# Mutating a nanobody against the toxin HicA

The target is HicA from Pseudomonadota, the toxin of a bacterial toxin–antitoxin pair.

Target sequence: MNPEKTLIAVTSGKGVVSFSDLRRLLEGLGFRLARVSGSHHIYVHPSIPRPINIQSKGKDAKPYQVRQLRDIIKEFGLRLEE

Starting nanobody (VHH, 122 residues): QVQLQESGGGLVQAGGSLRLSCAASGTIFSLSNVGWYRQAPGKERELVASIYDPDSTYYADSVKGRFTISRDNAKNTVYLQMNSLKPEDTAVYYCAVQDLSTGRFYGDYNYWGQGTQVTVSS

Computed backbone of the complex, before any changes:
Amino acid sequence: MNPEKTLIAVTSGKGVVSFSDLRRLLEGLGFRLARVSGSHHIYVHPSIPRPINIQSKGKDAKPYQVRQLRDIIKEFGLRLEE
Amino acid sequence: QVQLQESGGGLVQAGGSLRLSCAASGTIFSLSNVGWYRQAPGKERELVASIYDPDSTYYADSVKGRFTISRDNAKNTVYLQMNSLKPEDTAVYYCAVQDLSTGRFYGDYNYWGQGTQVTVSS
């Protein structure tokens, strides 16, 4: 539930992560919710060239989405803020 | 189906300026991320700038302070203002649109223009 636990799950690449926990993690990493349109939650970050789009369908992020976020965190050196 | 048309390219002397435009048709432009890419001969295509909204822009280090990206959603158009041009900026410039309505988590650009040539001479 808390962003620190979610970060560990994401960086391990093997944890099951709910979309709710993922949204909290993104906010903790410095993403801003730029828009909600229908089920789309569009998150932007000043250091990342493309937005992340989280849909509220389903409970859990798919394994490939967790891996993509892990790779983004590593590539851009993202850290939990405060 | 989205169609993109670039314009504003051409030949300019070093130190000069050009303004590129990318007009989009047939899209829900407001739920999109738009980028300008360039490709010089023998090099890989590289992202120059992108914009989601006025507070969410990205610039490659090589163009920061010289290029400004902006968008006008009412006209379905994105602009790239290129100032202080250098011979190294010579390339074909491509507009690309990432349609965020597809639901992809971290998707690629879905639509590409045909490109407009920018040539900077001394």
């Amino acid at each position: 539930m808390n962003p620190e636990k979610t970060l560990i799950a994401v960086t391990s690449g093997k944890g099951v992560v709910s979309f709710s926990d993922l949204r909290r993690l993104l906010e903790g990493l410095g993403f801003r919710l730029a828009r909600v349109s229908g089920s789309h939650h569009i998150y932007v970050h000043p250091s990342i060239p493309r937005p992340i789009n989280i849909q509220s369908k389903g409970k859990d992020a798919k394994p490939y989405q967790v891996r993509q976020l892990r790779d983004i965190i590593k590539e851009f050196g993202l850290r939990l803020e405060e | 189906q989205v169609q993109l048309q670039e314009s504003g390219g051409g030949l300019v002397q070093a130190g000069g300026s050009l303004r590129l435009s990318c007009a989009a048709s047939g899209t829900i432009f407001s739920l999109s991320n738009v980028g300008w890419y360039r490709q010089a001969p023998g090099k890989e295509r590289e992202l120059v700038a992108s914009i989601y909204d006025p507070d969410s822009t990205y610039y490659a280090d090589s163009v920061k302070g010289r290029f400004t990206i902006s968008r006008d959603n009412a006209k379905n158009t994105v602009y790239l203002q290129m100032n202080s041009l250098k011979p190294e900026d010579t390339a074909v410039y491509y507009c690309a649109v990432q349609d965020l309505s597809t639901g992809r988590f971290y998707g690629d650009y879905n639509y590409w223009g045909q490109g407009t040539q920018v040539t900077v001479s001394s």

The site on HicA spans a strand surface around R32, R35, I42 and V44, a loop from P46 to P51, the strand containing N53, and helical residues including L22, Q68 and I72. Numbering is sequential along each chain and follows no antibody scheme. All structures and binding outcomes here are computed predictions, not measurements.

## Design 1: Y52H/L100V/S101D

Binder Y52 in CDR2 lies against target A34, R35, I42, V44 and P51. In CDR3, L100 contacts target I42 and P51 and hydrogen-bonds through its backbone to N53, while S101 grazes target H40.

The predicted binding call is a loss, so the starting sequence remains the working design. The variant cannot be placed reliably. Shrinking two side chains over target I42 may cost hydrophobic contact, but no mutation is isolated.

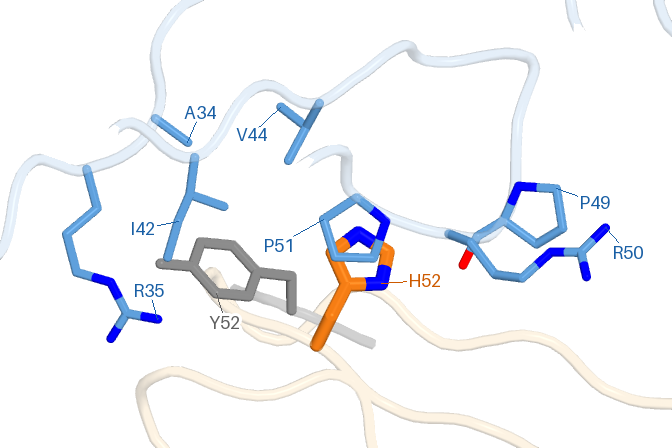
Y52H near target I42, V44 and P51, with the old side chain gray, the new one orange and target residues blue. The close-ups each come from a single predicted structure, whose polar contacts are dashed; a bond that most other predictions lack is treated as absent in the text.

## Design 2: D53L/Y109F

Binder D53 in CDR2 forms a salt bridge with target R32, and Y109 in CDR3 rests on target R50.

The binder bearing D53L/Y109F is predicted to underperform the working design and is dropped. Its binding geometry is uncertain. Phenylalanine keeps the aromatic ring whereas leucine removes a charge, making D53L the likelier cause.

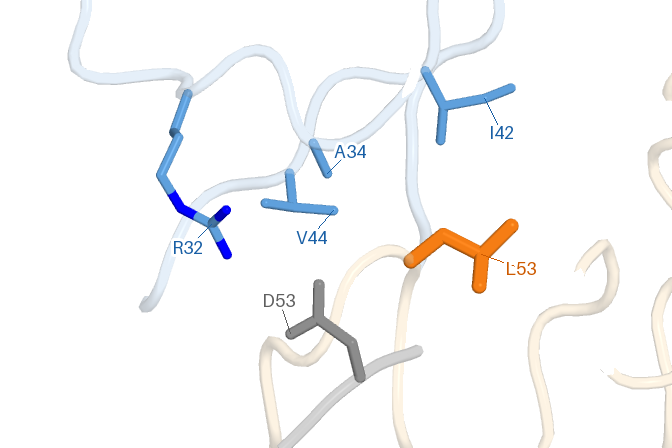
D53L laid onto the earlier pose, near target R32, A34, I42 and V44.

## Design 3: N33Q

Binder N33 in CDR1 hydrogen-bonds to the backbone of target P49 and touches P51.

The expected effect on affinity is detrimental, so N33 stays. No dependable pose emerges. Glutamine offers the same amide one methylene farther out, which suggests limited room against this target loop.

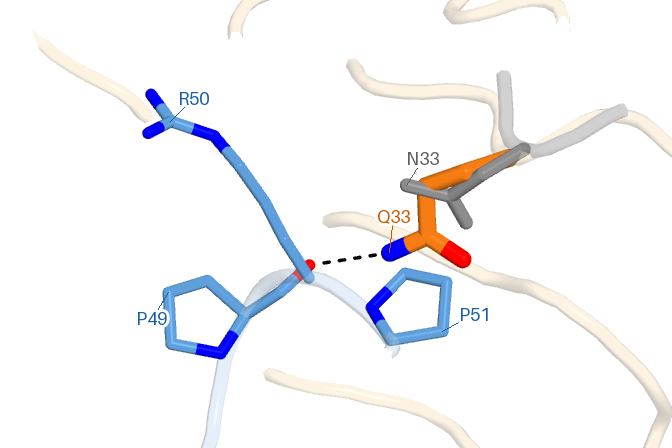
N33Q beside target P49, R50 and P51.

## Design 4: Y106S/G107Y

In CDR3, binder Y106 lies against target I48, R50 and I72, and the G107 backbone hydrogen-bonds to target R50.

The computed binding call is essentially no change, and the pair is not kept. Y107 hydrogen-bonds to target R50 and contacts R50, I52, Q68 and I72. S106 takes over from binder F105 in backbone pairing with target N53. Binder Q98 and S101 gain hydrogen bonds, while D108 loses its salt bridge to target R50. The relocated ring and new bonds plausibly offset what is lost.

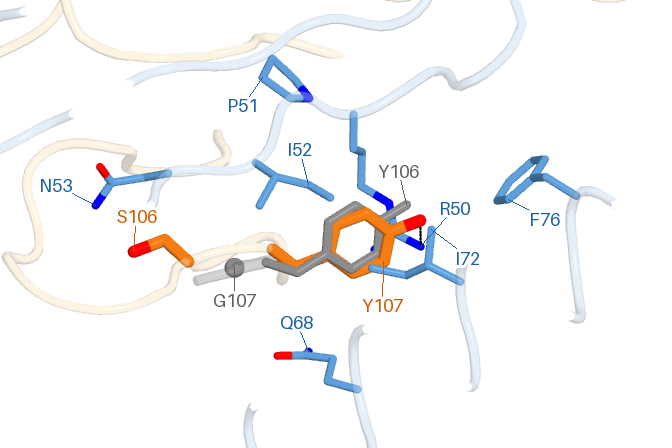
Y106S/G107Y among target R50, I52, N53, Q68 and I72.

## Design 5: S50D/Y109W

Binder S50 in CDR2 hydrogen-bonds to the backbone of target P49, while Y109 leans on target R50.

The double mutant falls behind the working design in predicted binding and is discarded. It has no trustworthy pose. Aspartate cannot normally donate a hydrogen bond to a backbone carbonyl, and tryptophan adds bulk, so either could be responsible.

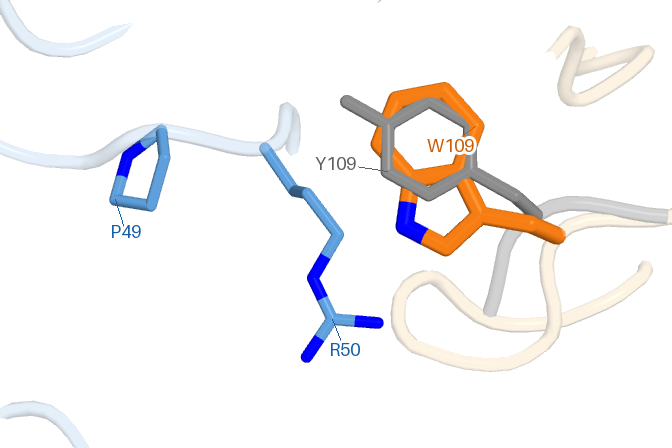
Y109W laid onto the earlier pose, beside target P49 and R50.

## Design 6: D53L

Binder D53, the salt-bridge partner of target R32, now changes alone.

The modelled effect on affinity is detrimental, and D53 stays. Although the pose is unresolved, D53L evidently suffices for a loss without Y109F. An acidic side chain probably suits this arginine-bearing surface better than a hydrocarbon does.

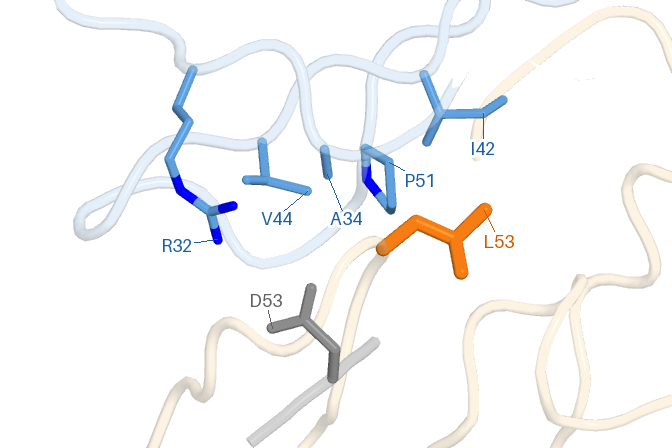
D53L superimposed on the earlier pose, with target R32, A34, I42, V44 and P51.

## Design 7: Y52F/G103S

Binder Y52 covers target A34, R35, I42, V44 and P51. G103 in CDR3 only brushes target H40, N53 and Q55.

The predicted binding call is a gain, and this becomes the working design. F52 keeps those contacts except V44, and S103 makes no lasting contact. Binder D53 loses its bridge to target R32, so that pairing appears dispensable. Removing the hydroxyl may suit the largely nonpolar patch, though this comparison cannot separate the mutations.

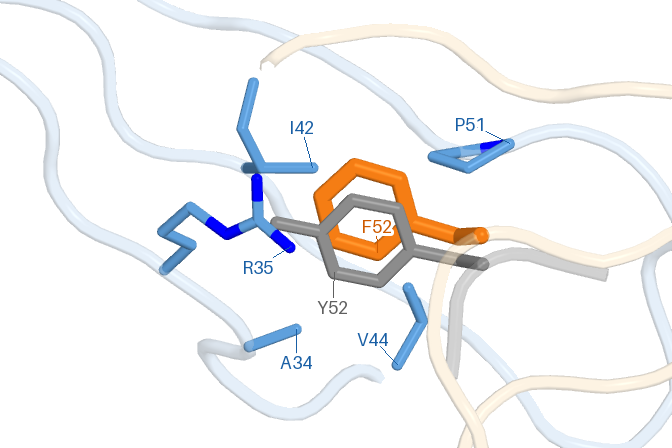
Y52F against target A34, R35, I42, V44 and P51.

## Design 8: S103G

Binder S103, which has no stable target partner, reverts to glycine.

The binder bearing S103G is predicted to outperform the working design by a wide margin and replaces it. G103 lightly touches target H40, N53, Q55 and Y64. Such faint contacts hardly explain the gain; glycine may instead permit a favorable CDR3 turn. Only Y52F now differs from the start, which isolates it as a predicted improvement.

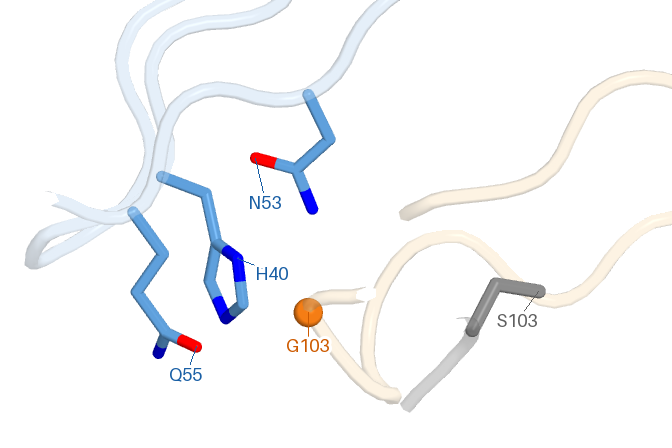
S103G near target H40, N53 and Q55, with the old binder laid onto the new pose.

## Design 9: S30D

Binder S30 in CDR1 hydrogen-bonds through its backbone to target R35.

No appreciable effect on affinity is expected, and S30 stays. D30 makes the same bond and gains no salt bridge, consistent with a contact that depends little on the side chain.

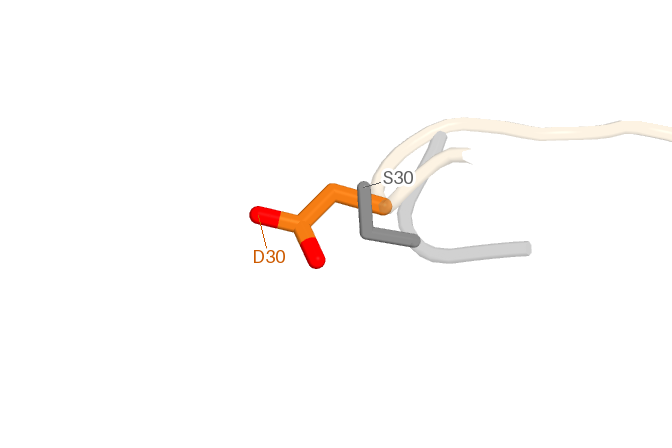
S30D, with no target residue close enough to be drawn.

## Design 10: S30D/N33A

Binder S30 has its backbone bond to target R35, and N33 at this stage simply rests on target P51.

The computed binding call is a loss, and neither mutation is kept. Both contacts persist. Binder F52 gains target V44 and P51, while Q98 loses target R50 and F105 loses target L22. Since S30D alone is neutral, N33A is the likely cause, perhaps by changing how the loops sit.

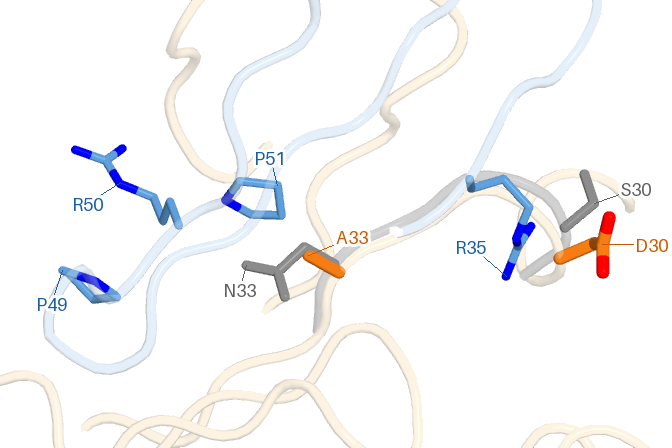
S30D/N33A with target R35, P49, R50 and P51.

## Design 11: S30G/S56Q/Y109W

Binder S56 in CDR2 hydrogen-bonds to target R32 and touches V44. Binder S30 and Y109 meet target R35 and R50, respectively.

This variant is predicted to underperform the working design badly and is dropped. G30 and W109 retain their partners, but Q56 keeps only target V44. Binder D55 also loses its backbone bond to target R32. Binder D53 gains a salt bridge to target R35, and Y106 trades target I48 for a hydrogen bond to R50. Releasing R32 may explain the loss, although glycine's flexibility or tryptophan's bulk could contribute.

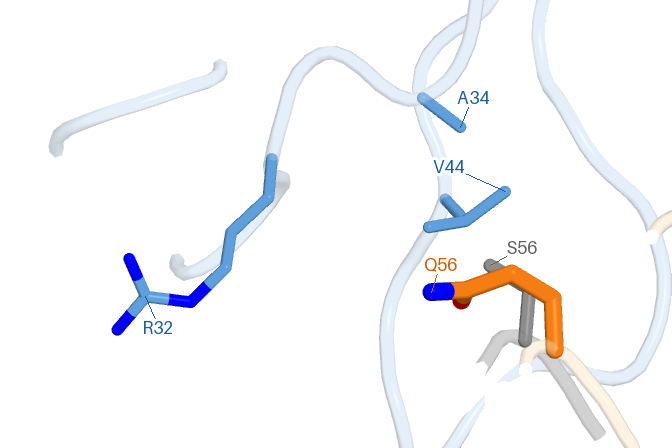
S56Q beside target R32, A34 and V44.

## Design 12: V34L/F52L/N110D

Binder F52 sits on target A34, R35 and I42. Neither V34 in CDR1 nor N110 in CDR3 consistently touches the target.

The predicted effect on affinity is beneficial, and all three mutations enter the working design. L52 contacts target R35 and I42, while L34 and D110 still lack steady partners. Binder S50 loses its bond to target P49, and Q98 leaves target R50. The contacts do not explain the gain. Better fit at position 52, loop support from L34 or attraction between D110 and the basic site are all possible.

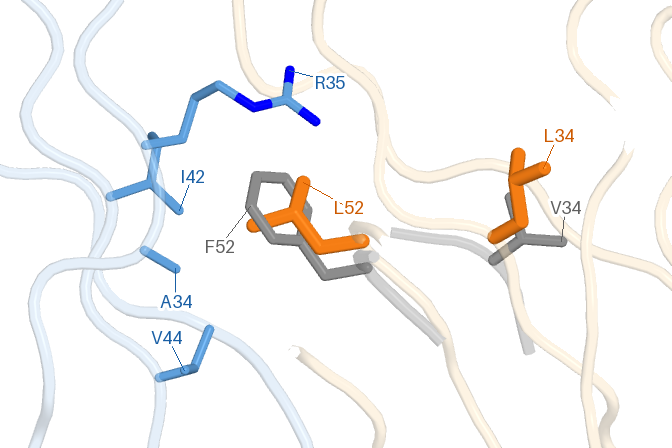
F52L and V34L with target A34, R35, I42 and V44.

## Design 13: D53S/L100V

Binder D53 now only skims target A34 and R35. Binder L100 lies on target I42 and P51, with its backbone bonded to N53.

The modelled binding call is a large loss, and the pair is rejected. No reliable complex is obtained. Shorter, beta-branched valine may fit poorly, and serine removes a negative charge near the target's arginines. Their separate effects are unknown.

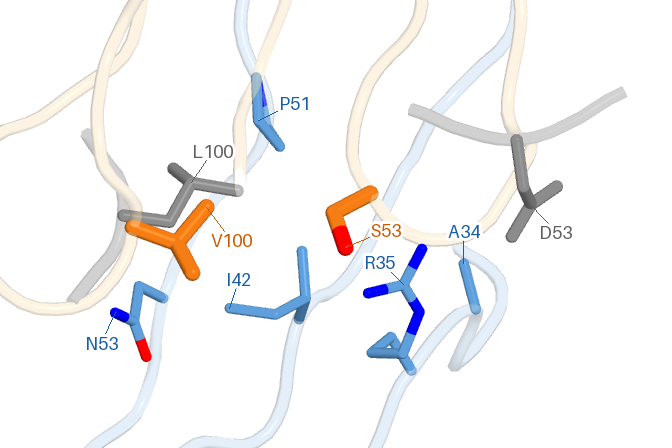
D53S/L100V laid onto the earlier pose, near target A34, R35, I42, P51 and N53.

## Design 14: R104P

Binder R104 in CDR3 makes only marginal contact with target N53.

The binder bearing R104P trails the working design in predicted binding, so R104 stays. P104 has the same marginal contact, leaving the loss unexplained by contacts. Proline restricts the backbone and may strain the loop just before binder F105.

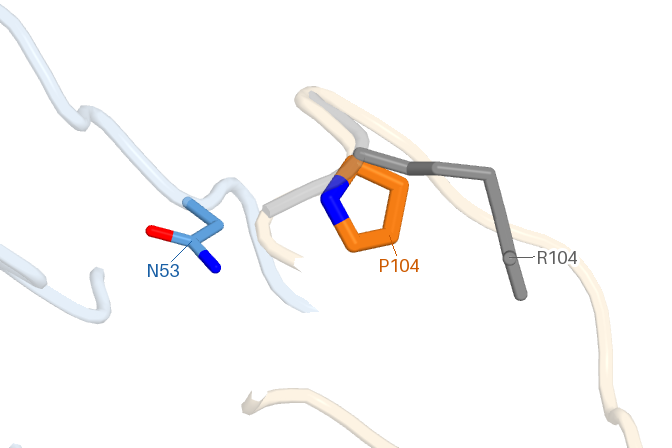
R104P beside target N53.

## Design 15: Q98R/S101L/F105Q

In CDR3, binder Q98 touches target P51 and S101 grazes target H40. Binder F105 nestles among target L22, I52, Q65, Q68 and L69 and pairs backbones with N53.

The expected effect on affinity is strongly detrimental, and none is kept. Q105 hydrogen-bonds to the backbone of target N53 but loses the ring's packing. R98 has no steady partner, while L101 settles on target H40. Binder L31 loses target H40, and Y58 loses target S47 and I48. Vacating the F105 pocket is the most plausible cause, though it is not isolated.

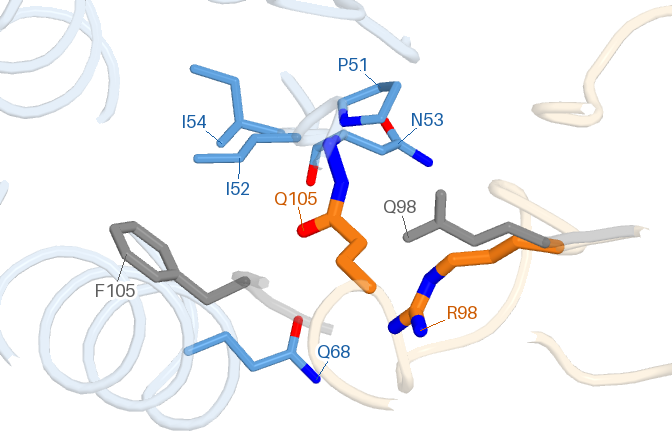
F105Q and Q98R near target P51, I52, N53 and Q68, with the old binder laid onto the new pose.

## Design 16: D53Y/Y58F/G107E

Binder D53 brushes target A34 and R35, and Y58 in CDR2 lies along target S47, I48 and P49. The binder's G107 backbone bonds to target R50.

The predicted binding call is a large loss, leaving the working design unchanged. The variant's placement is too uncertain to assign contacts. Lost charge at position 53, the missing hydroxyl at 58 or reduced backbone freedom at 107 could each matter.

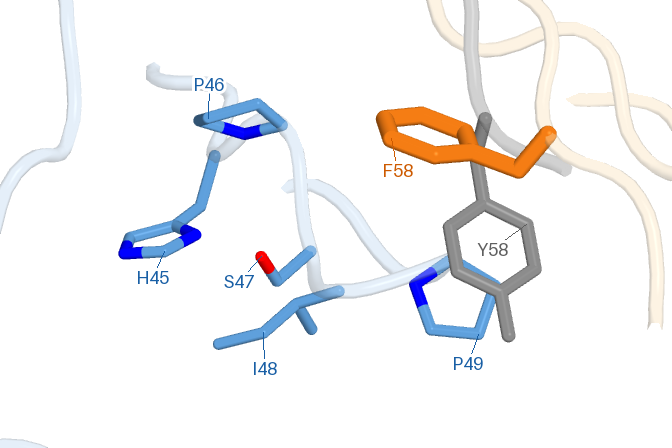
Y58F along target H45, P46, S47, I48 and P49.

## Design 17: L52Y

Binder L52, resting on target R35 and I42, returns to the original tyrosine.

The binder bearing L52Y is predicted to underperform the working design, so leucine stays. Y52 adds target A34 and V44, while binder S50 and Q98 regain target P49 and R50, respectively. More contacts thus need not mean stronger predicted binding. A cost for burying tyrosine's hydroxyl would fit the advantage of both phenylalanine and leucine.

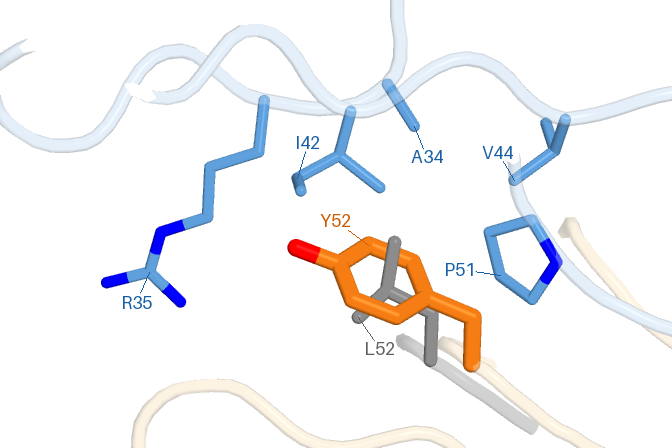
L52Y against target A34, R35, I42, V44 and P51.

## The resulting binder: V34L/Y52L/N110D

Design 12 is the best overall, with a confidently modelled interface and far better predicted binding than the start.

Final sequence: QVQLQESGGGLVQAGGSLRLSCAASGTIFSLSNLGWYRQAPGKERELVASILDPDSTYYADSVKGRFTISRDNAKNTVYLQMNSLKPEDTAVYYCAVQDLSTGRFYGDYDYWGQGTQVTVSS

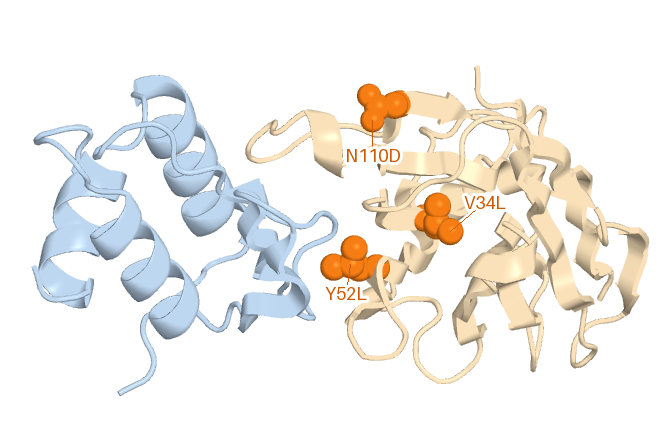
The final complex, with the target pale blue, the binder pale orange and the V34L/Y52L/N110D side chains as orange spheres.

## What HicA wants from a binder

The predictions favor a hydrophobic CDR3 core: L100 over target I42 and P51, F105 between target I52 and the helices, and backbone hydrogen bonds to target N53. Binder Y106, G107, D108 and Y109 surround target R50 with rings, a backbone bond and a salt bridge, although Y106S/G107Y is tolerated.

In CDR2, they favor leucine or phenylalanine over tyrosine at position 52; leucine's edge over phenylalanine cannot be separated from V34L/N110D. They also support keeping acidic D53, small polar S56 beside target R32, and Y58 and CDR1's N33 along the target's proline-rich loop. Binder position 103 does much better as glycine than as serine.

The clearest changes to avoid, by these predictions, are N33Q, D53L, G103S, R104P and a return to Y52, with N33A probably joining them. S50D, S56Q, L100V, F105Q and Y109W are suspect, but appear only in combinations.